Q: How does a binder grip a mostly helical surface where positive and negative side chains lie close together, with few greasy patches between them? That is the problem at this site on NAD(P)H-hydrate dehydratase from Blautia sp. OF09-25XD, and the binder is a nanobody.

Target sequence: MGGRCCCGTGTFQKPDGKRTARFTVQHTEVPLVLDADALNLIAEDAEILSGCRAEKILTPHVGELARLLHMTIAECQRDPAGSAGRAAEKYQACCVRKDSVTVTAEEGREQYYINTSGSSALATAGSGDVLAGITGAFAAKRQCEKNEKKISLAKTAALAAYAHGKAGEAAEEKSSASYVTASEIIRGLQSI

Starting nanobody: QVKLQESGGGLVQPGESLTLSCAVSVRDFSALNMGWYRQAPGKQREMVASILRRGRTLYLDSVKGRFTVSRDNTKNTVKLQMNSLKPEDTAIYYCNAEGMYRGRLYDYWGQGTQVTVSS

Predicted structure:
């Protein structure tokens, strides 16, 4: 069985993190999900991505996106689809721009996806890590599908963002609090 | 190496126009996204306009309708037409080339050209 997903989420925190990141990126044959601290390292030293042949999904928050693009947060906020699309073009990737309304863009396409699921209850610690995990799982499943059945990477990432939002909504319905934890989001995936 | 050279800056009066040009010495210019940024003294550098390799353009809100970015892939140039200039447009204008091509990330800047709009 070929094409298993190898997810990367915010793992490069040490002084040697750049060398480890470059080695992983250069030798990965499956789609990469780049989030959190991985995105910050890439913004500081784009050579980390040199030689990468793997399909890439970036999951930046607006602040991370601004750093990747040499833009201010305000500039990125004024044009959500445009900023997501620019990152997709710059890094030859799929970009999941995380905000109150998540936008997913793909390199080479003018079209984008707007996520309609989720709520403010998802603004909790670990929620972004859960999204990165769901995105990785969906990308792995896509990698295993036959080419004639394989949907685009961007549609895969958009479906992951949708599933994440729906799981959070399901968890919120069971909670008396105005927020949900990462563990509750994961359990919510069972009901969707 | 990739070199970017801006030209066309200068001193103008409010309401006048300038055209900035950026010549880019690179083998595969058409594969790169191009942008114009500006920085006034004591201010953060801000994106003014960009034109992606496939032609999509982005503009800072305060320049929409006044500035137009364009590219000529046969001459390896990008231009910024600046109309109806205002004193607040005074800044050093920088050309930027960015993108991935054949596994290499490009992120290169010119040295800048001064635009001064006197009151």
């Amino acid at each position: 069985m070929g094409g298993r997903c190898c997810c990367g989420t915010g793992t490069f925190q040490k002084p040697d993190g750049k060398r480890t990141a470059r080695f992983t990126v250069q030798h990965t044959e499956v789609p990469l999900v780049l989030d959190a601290d991985a995105l910050n390292l890439i913004a500081e030293d784009a050579e980390i991505l040199s030689g990468c042949r793997a399909e890439k999904i970036l999951t930046p928050h607006v602040g991370e996106l601004a750093r990747l693009l040499h833009m201010t947060i305000a500039e990125c906020q004024r044009d959500p689809a445009g900023s997501a699309g620019r990152a997709a073009e710059k890094y030859q990737a799929c970009c999941v721009r995380k905000d109150s309304v998540t936008v997913t863009a793909e390199e080479g396409r003018e079209q984008y996806y707007i996520n309609t699921s989720g709520s403010s209850a998802l603004a909790t610690a670990g929620s972004g890590d859960v999204l990165a995990g769901i995105t990785g799982a969906f990308a792995a499943k896509r990698q295993c599908e036959k080419n004639e059945k394989k949907i685009s990477l961007a549609k895969t990432a958009a479906l992951a963002a949708y599933a994440h939002g729906k799981a959070g909504e399901a968890a919120e319905e069971k909670s008396s609090a105005s927020y949900v934890t990462a563990s509750e989001i994961i359990r919510g995936l069972q009901s969707i | 190496q990739v070199k970017l050279q801006e030209s066309g800056g200068g001193l103008v009066q409010p309401g006048e126009s300038l055209t900035l040009s950026c010549a880019v010495s690179v083998r595969d210019f058409s594969a790169l996204n191009m942008g114009w940024y500006r920085q006034a003294p004591g201010k953060q550098r801000e994106m003014v306009a960009s034109i992606l390799r496939r032609g999509r353009t982005l503009y800072l809100d305060s320049v929409k309708g006044r500035f137009t970015v364009s590219r000529d892939n046969t001459k390896n140039t990008v231009k910024l037409q600046m109309n109806s200039l205002k004193p607040e447009d005074t800044a050093i204008y920088y050309c930027n080339a960015e993108g991935m091509y054949r596994g290499r990330l490009y992120d290169y800047w010119g040295q800048g050209t001064q635009v001064t709009v006197s009151s």

A: Burying a charge costs it its water, so the binder needs to offer a partner in return. All structures and binding outcomes here come from computation, not measurement. Residues are numbered sequentially, without an antibody numbering scheme.

At the start, the binder's CDR3 forms salt bridges from Glu98 to target Arg86 and Lys90, and from Asp107 to Lys90. In its CDR2, Arg53 pairs with target Glu89 and Glu107. Its framework reaches target Leu69, His70, Met71, Arg78 and Arg86.

Q: What does the variant S50I/D107N do?

A: It is predicted to bind more weakly. In the parent sequence, CDR2 Ser50 grazes target Arg86, while Asp107 hydrogen-bonds to target His70 besides pairing with Lys90. Asparagine lacks that charge, which may matter, but the variant cannot be placed reliably and neither mutation is isolated.

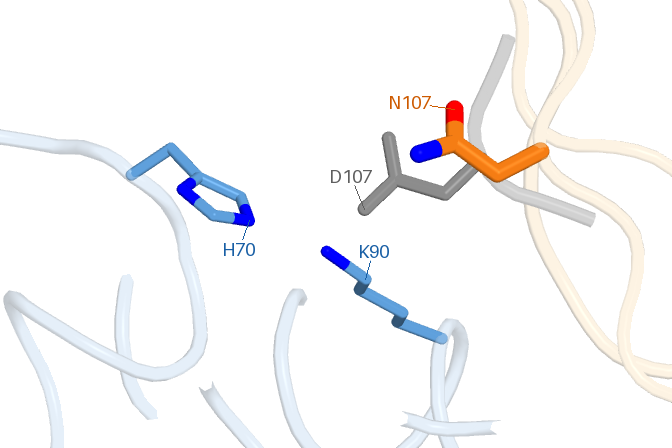
D107N near target His70 and Lys90, with the old side chain gray, the new one orange and target residues blue. Each close-up shows one of several predicted models, with close polar atoms joined by dashes; the text follows the consensus of the predictions, so the two can differ.

Q: And L105P, in CDR3?

A: Computed binding goes up, and this becomes the parent sequence. Leucine lies against target Ala46 and Tyr91; proline keeps Ala46 and trades Tyr91 for Glu47 and Ser50. Its ring restricts the backbone, which may hold the loop in a shape suited to this helix end.

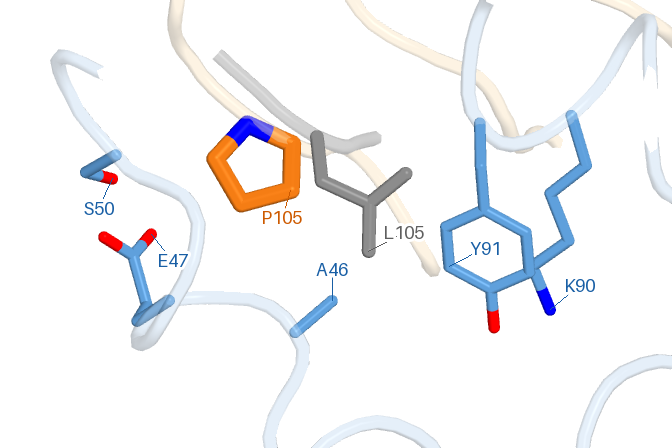
L105P with target Ala46, Glu47, Ser50, Lys90 and Tyr91.

Q: How does A31L/L58I fare?

A: It is predicted to bind more weakly and is dropped. CDR1 Ala31 has no lasting contact to lose, while CDR2 Leu58 rests against target Arg86. With no dependable model of the new complex, the cause stays open.

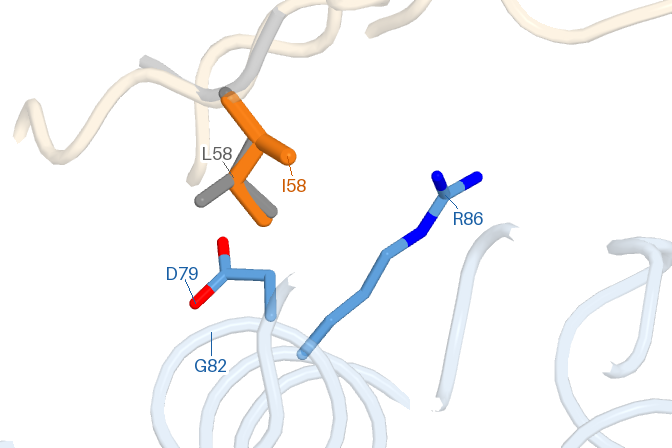
L58I with target Asp79, Gly82 and Arg86.

Q: What about R56S/P105Q?

A: Computed binding goes down sharply. CDR2 Arg56 only brushes target Gly82, Gly85 and Glu110, whereas Pro105 fits against target Ala46, Glu47 and Ser50. Swapping its ring for a flexible polar chain is a plausible cause, though the variant's position is uncertain and the serine may contribute.

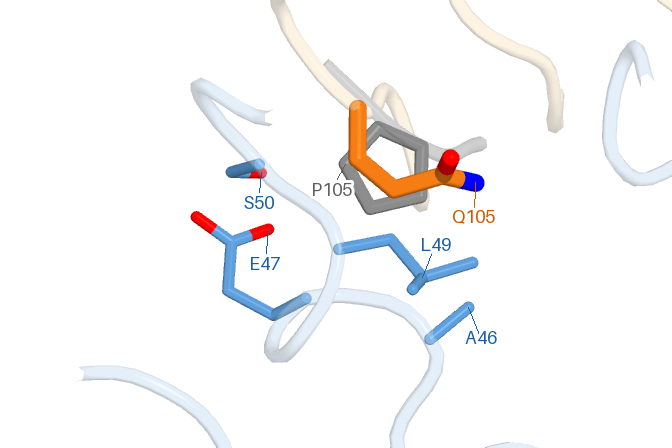
P105Q with target Ala46, Glu47, Leu49 and Ser50.

Q: Suppose CDR3 takes M100Q/R104N.

A: That variant is predicted to bind much more weakly. Binder Met100 lies along target Tyr91 and Gln92, with a backbone hydrogen bond to Gln92; binder Arg104 has no regular partner. A polar amide may suit the tyrosine ring less than methionine does, but no trustworthy arrangement emerges to confirm it.

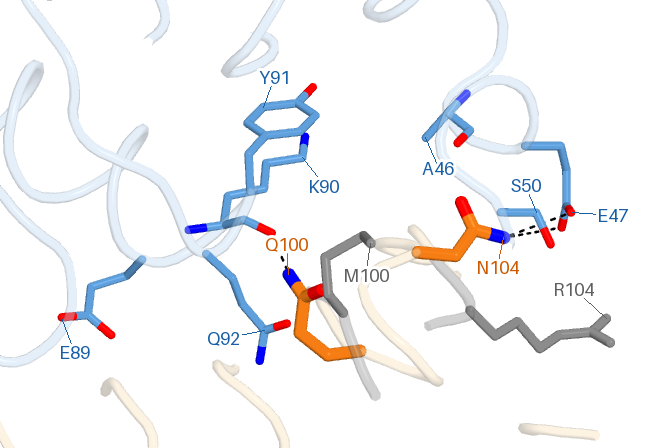
M100Q/R104N with target residues including Lys90, Tyr91 and Gln92.

Q: What happens with S50T/G103N?

A: Computed binding goes up, and both mutations are carried forward. Binder Thr50 skims target Arg86 just as serine does. In CDR3, Asn103 preserves glycine's backbone hydrogen bond to target Gly51 and also nestles against Gly51 and Cys52. That added surface could explain the gain, though threonine may share in it.

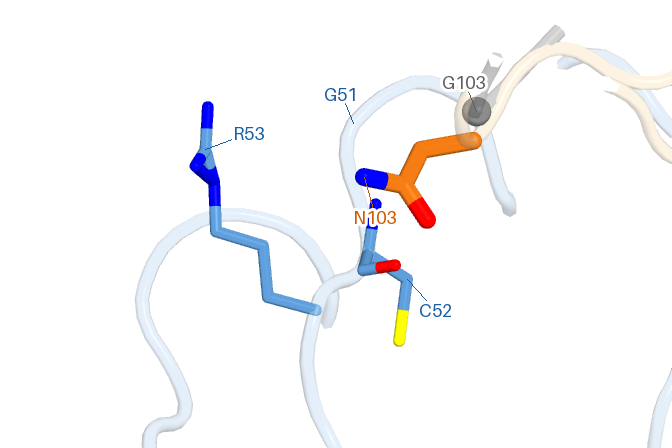
G103N with target Gly51, Cys52 and Arg53.

Q: And M100L/P105F?

A: This pair is predicted to bind more weakly. Leu100 reproduces methionine's contacts. Phe105 keeps target Ala46 but leaves Glu47 and Ser50 for Lys90 and Tyr91, and binder Asp107 loses its salt bridge to Lys90. The bulky ring may disturb the loop, although its effect is not separated from leucine's.

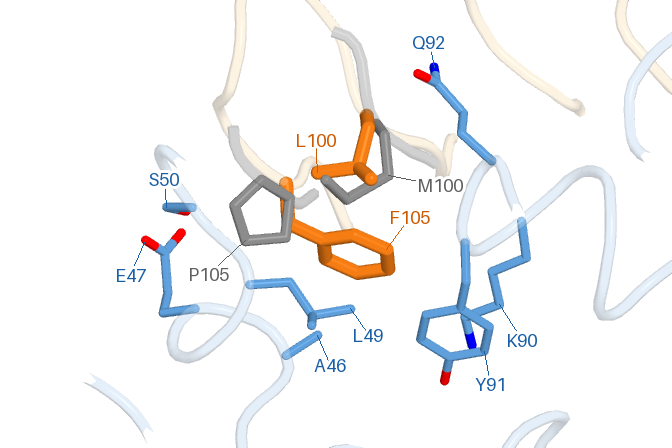
M100L/P105F with target residues including Ala46, Lys90, Tyr91 and Gln92.

Q: What comes of N33L/R54H?

A: The variant is predicted to bind more tightly and becomes the parent sequence. In CDR1, Asn33 hardly reaches target Glu89 and Lys90, but leucine settles against both, probably using the hydrocarbon parts of their side chains. In CDR2, His54 gives up arginine's salt bridges to target Glu89 and Glu107 and rests by Arg109 and Glu110. Binder Arg53 gains a backbone hydrogen bond to Glu89, while framework Tyr37 loses contact with target Leu69 and His70. Either mutation could drive the gain.

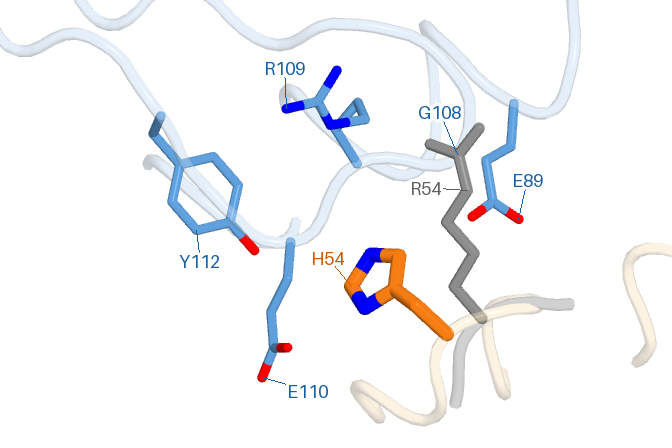
R54H with target Glu89, Gly108, Arg109 and Glu110, the old binder overlaid on the new pose.

Q: What if H54R/L58I/N103G restores two starting residues and adds an isoleucine?

A: Computed binding goes down, so the parent sequence stays. Arg54 just grazes target Gly108 instead of meeting Arg109 and Glu110. Ile58 keeps target Arg86 but loses Asp79 and Gly82, and Gly103 retains the backbone bond without asparagine's fit against target Gly51 and Cys52. Contact thins at all three positions, so none can be singled out.

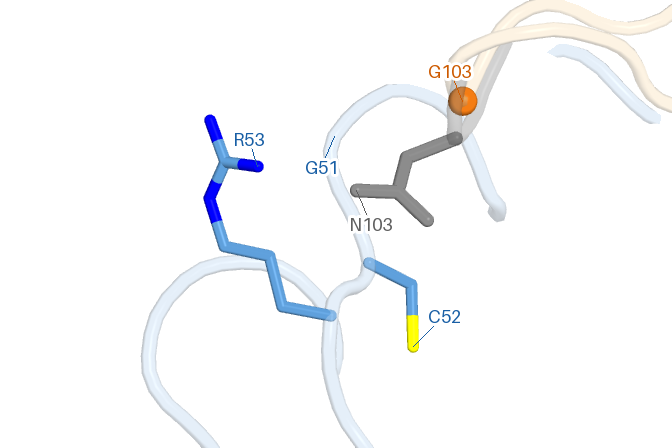
N103G with target Gly51, Cys52 and Arg53.

Q: How about M34S/L58I/N96F?

A: Computed binding goes up, and all three join the parent sequence. CDR1 position 34 has no steady contact before or after, and Ile58 keeps only target Gly82. At the base of CDR3, Phe96 reaches target Arg86, which asparagine does not, and binder Tyr37 hydrogen-bonds to the backbone of target Leu69 and His70. Aromatic rings pair well with arginine, making Phe96 a likely contributor, though it is not tested alone.

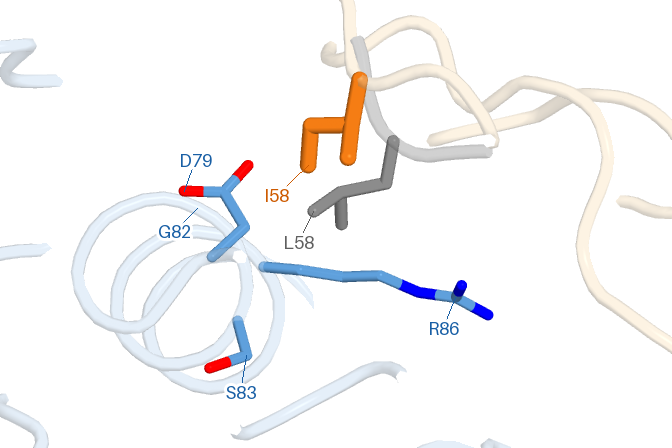
L58I with target Asp79, Gly82, Ser83 and Arg86.

Q: What is the effect of E98A/G99A?

A: It is predicted to bind far more weakly, with no convincing placement on the target. Alanine cannot replace Glu98's salt bridges to target Arg86 and Lys90. Binder Gly99 scarcely meets Lys90, but may allow a CDR3 shape that alanine resists.

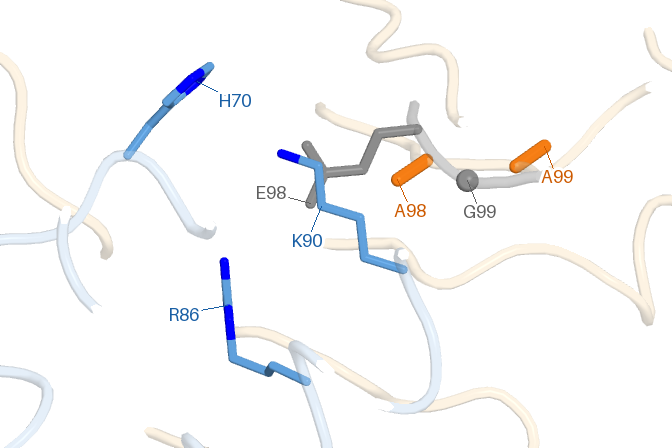
E98A/G99A with target His70, Arg86 and Lys90.

Q: And T50R/L52I, both in CDR2?

A: Computed binding goes down steeply. In this parent sequence, Thr50 hydrogen-bonds to target Arg86; arginine replaces that bond with a nearby positive charge, which should repel. Ile52 loses leucine's contact with target Glu89. Binder Leu33 also lets go of Lys90 and Tyr37 of Arg86, losses that Asp107's regained bonds to target His70 and Lys90 evidently do not offset.

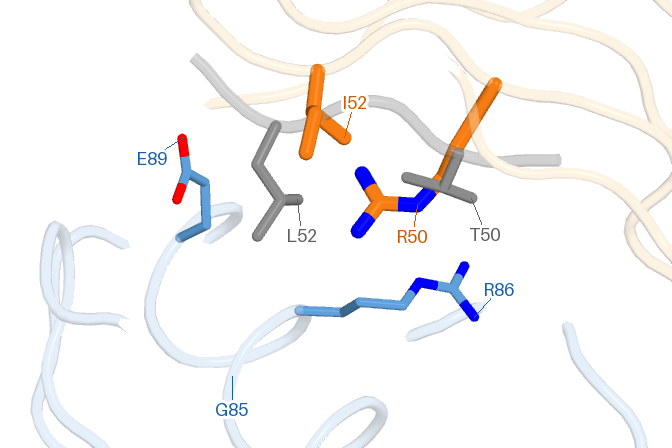
T50R/L52I with target Gly85, Arg86 and Glu89.

Q: What does P105V do alone?

A: It is predicted to bind more weakly. Valine keeps proline's contacts with target Ala46, Glu47 and Ser50 and even adds Leu49, so contacts do not explain the drop. Proline outperforms both valine and leucine here, suggesting that its backbone constraint matters more than hydrophobic bulk.

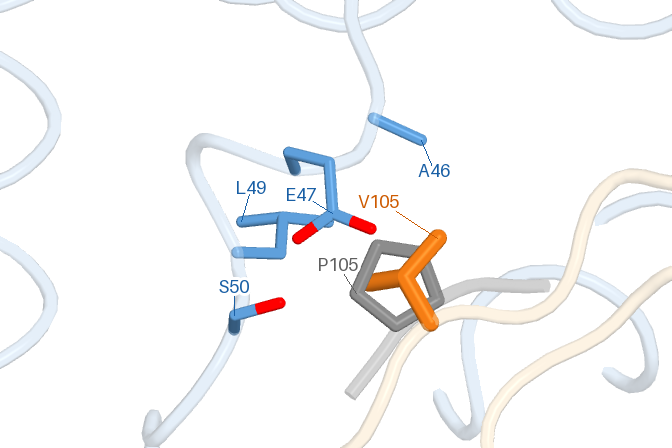
P105V with target Ala46, Glu47, Leu49 and Ser50.

Q: Where does L33M/N103G/P105F lead?

A: Computed binding goes down a long way. Met33 adds target Arg86 to leucine's partners, while binder Phe96 loses that arginine. Gly103 keeps only its backbone bond to target Gly51, and Phe105 trades target Glu47 and Ser50 for Lys90. Any of these might contribute.

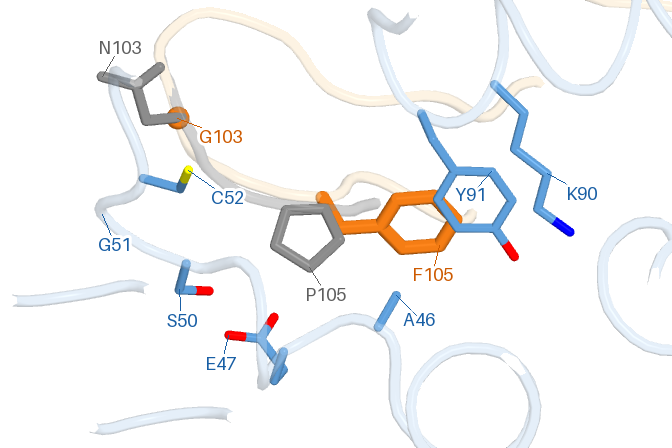
N103G/P105F with target residues including Ala46, Gly51, Cys52 and Lys90.

Q: And L33M by itself?

A: This single mutation is predicted to bind much more weakly. Methionine keeps target Lys90 but shifts from Glu89 to Arg86, and binder Phe96 again loses Arg86. The longer chain may compete with the ring for that spot. This mutation alone could account for much of the previous variant's drop.

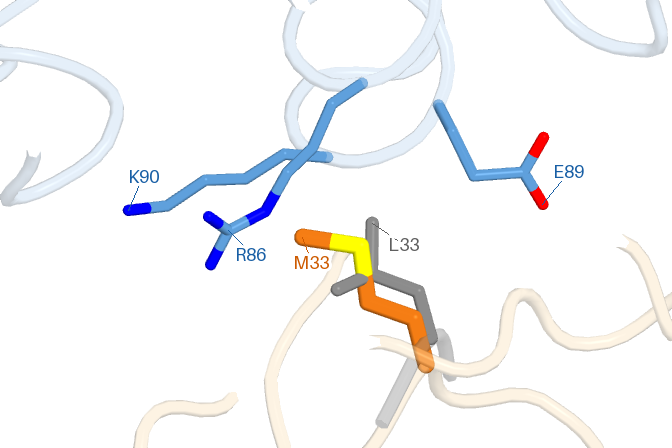
L33M with target Arg86, Glu89 and Lys90.

Q: What about G99D?

A: Computed binding goes down heavily, and the complex cannot be modelled with confidence. Glycine only brushes target Lys90, and an acid might seem a natural partner for it. Together with the alanine variant, the result suggests that this position lacks room for a side chain or needs glycine's backbone freedom.

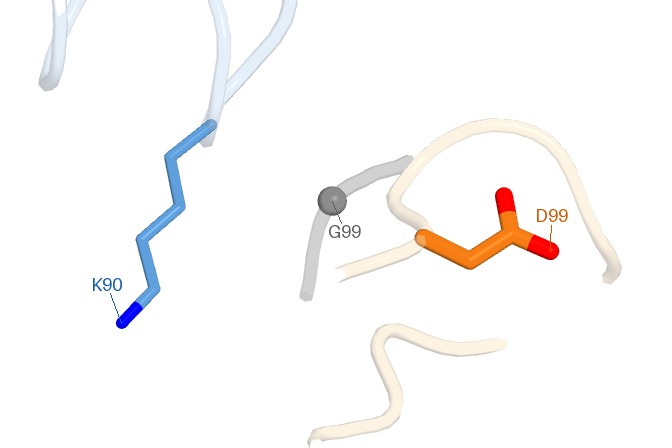
G99D with target Lys90.

Q: How does E98D/D107H turn out?

A: It is predicted to bind far more weakly. Asp98 still pairs with target Lys90 but loses Arg86, presumably because it is one carbon shorter. Binder position 107 just grazes target His70 as either residue. The lost salt bridge is the likelier cause, though histidine also removes a negative charge.

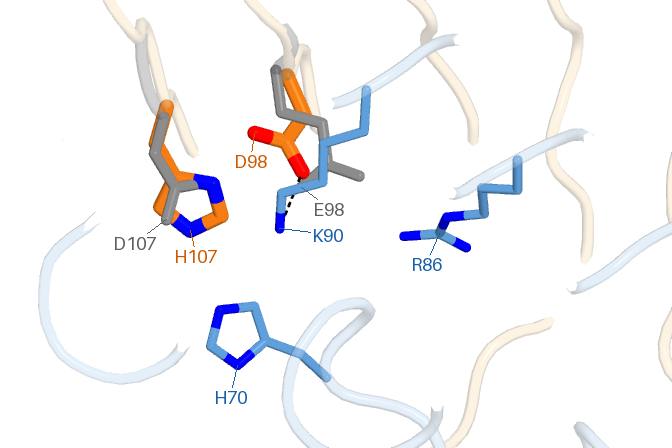
E98D/D107H with target His70, Arg86 and Lys90.

Q: Which design is best overall?

A: The one carrying N33L/M34S/S50T/R54H/L58I/N96F/G103N/L105P. It is predicted to bind much more tightly than the start, with moderate confidence in the modelled interface.

Final nanobody: QVKLQESGGGLVQPGESLTLSCAVSVRDFSALLSGWYRQAPGKQREMVATILRHGRTIYLDSVKGRFTVSRDNTKNTVKLQMNSLKPEDTAIYYCFAEGMYRNRPYDYWGQGTQVTVSS

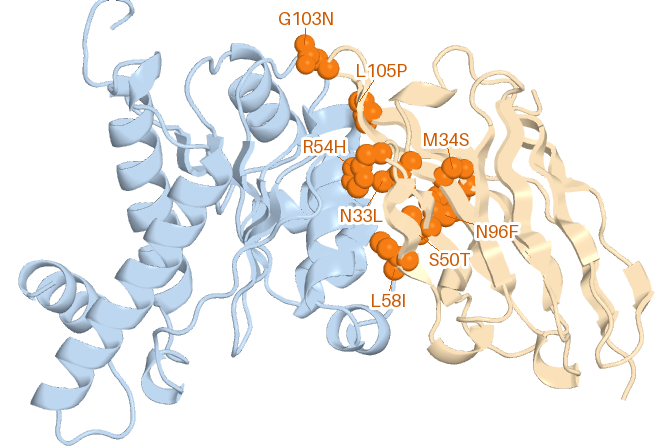
The final complex, with the target pale blue, the binder pale orange and side chains that differ from the start as orange spheres.

Q: What does this target want from a binder?

A: The predictions favor surrounding target Arg86, Glu89 and Lys90 with both polar partners and nonpolar cover. On the binder, that means Glu98 long enough to bridge both bases, Thr50 and Tyr37 hydrogen-bonding to Arg86, Phe96 lying against it, and Arg53 pairing with the target's acids. Leu33 covers Glu89 and Lys90, and Leu52 adjoins Glu89.

In CDR3, they favor glycine at 99, Met100 along target Tyr91, Asn103 against target Gly51 and Cys52, and proline at 105. Framework Met47 and Asp61 hold target Met71 and Arg78, though no variant tests them. Of the retained mutations, only Leu33 and Pro105 have support from single substitutions.

The predictions disfavor methionine at binder position 33, aspartate at 99 and replacing Pro105. Less certainly, since other mutations come with them, they argue against shortening or neutralizing Glu98 and against placing a positive charge beside target Arg86.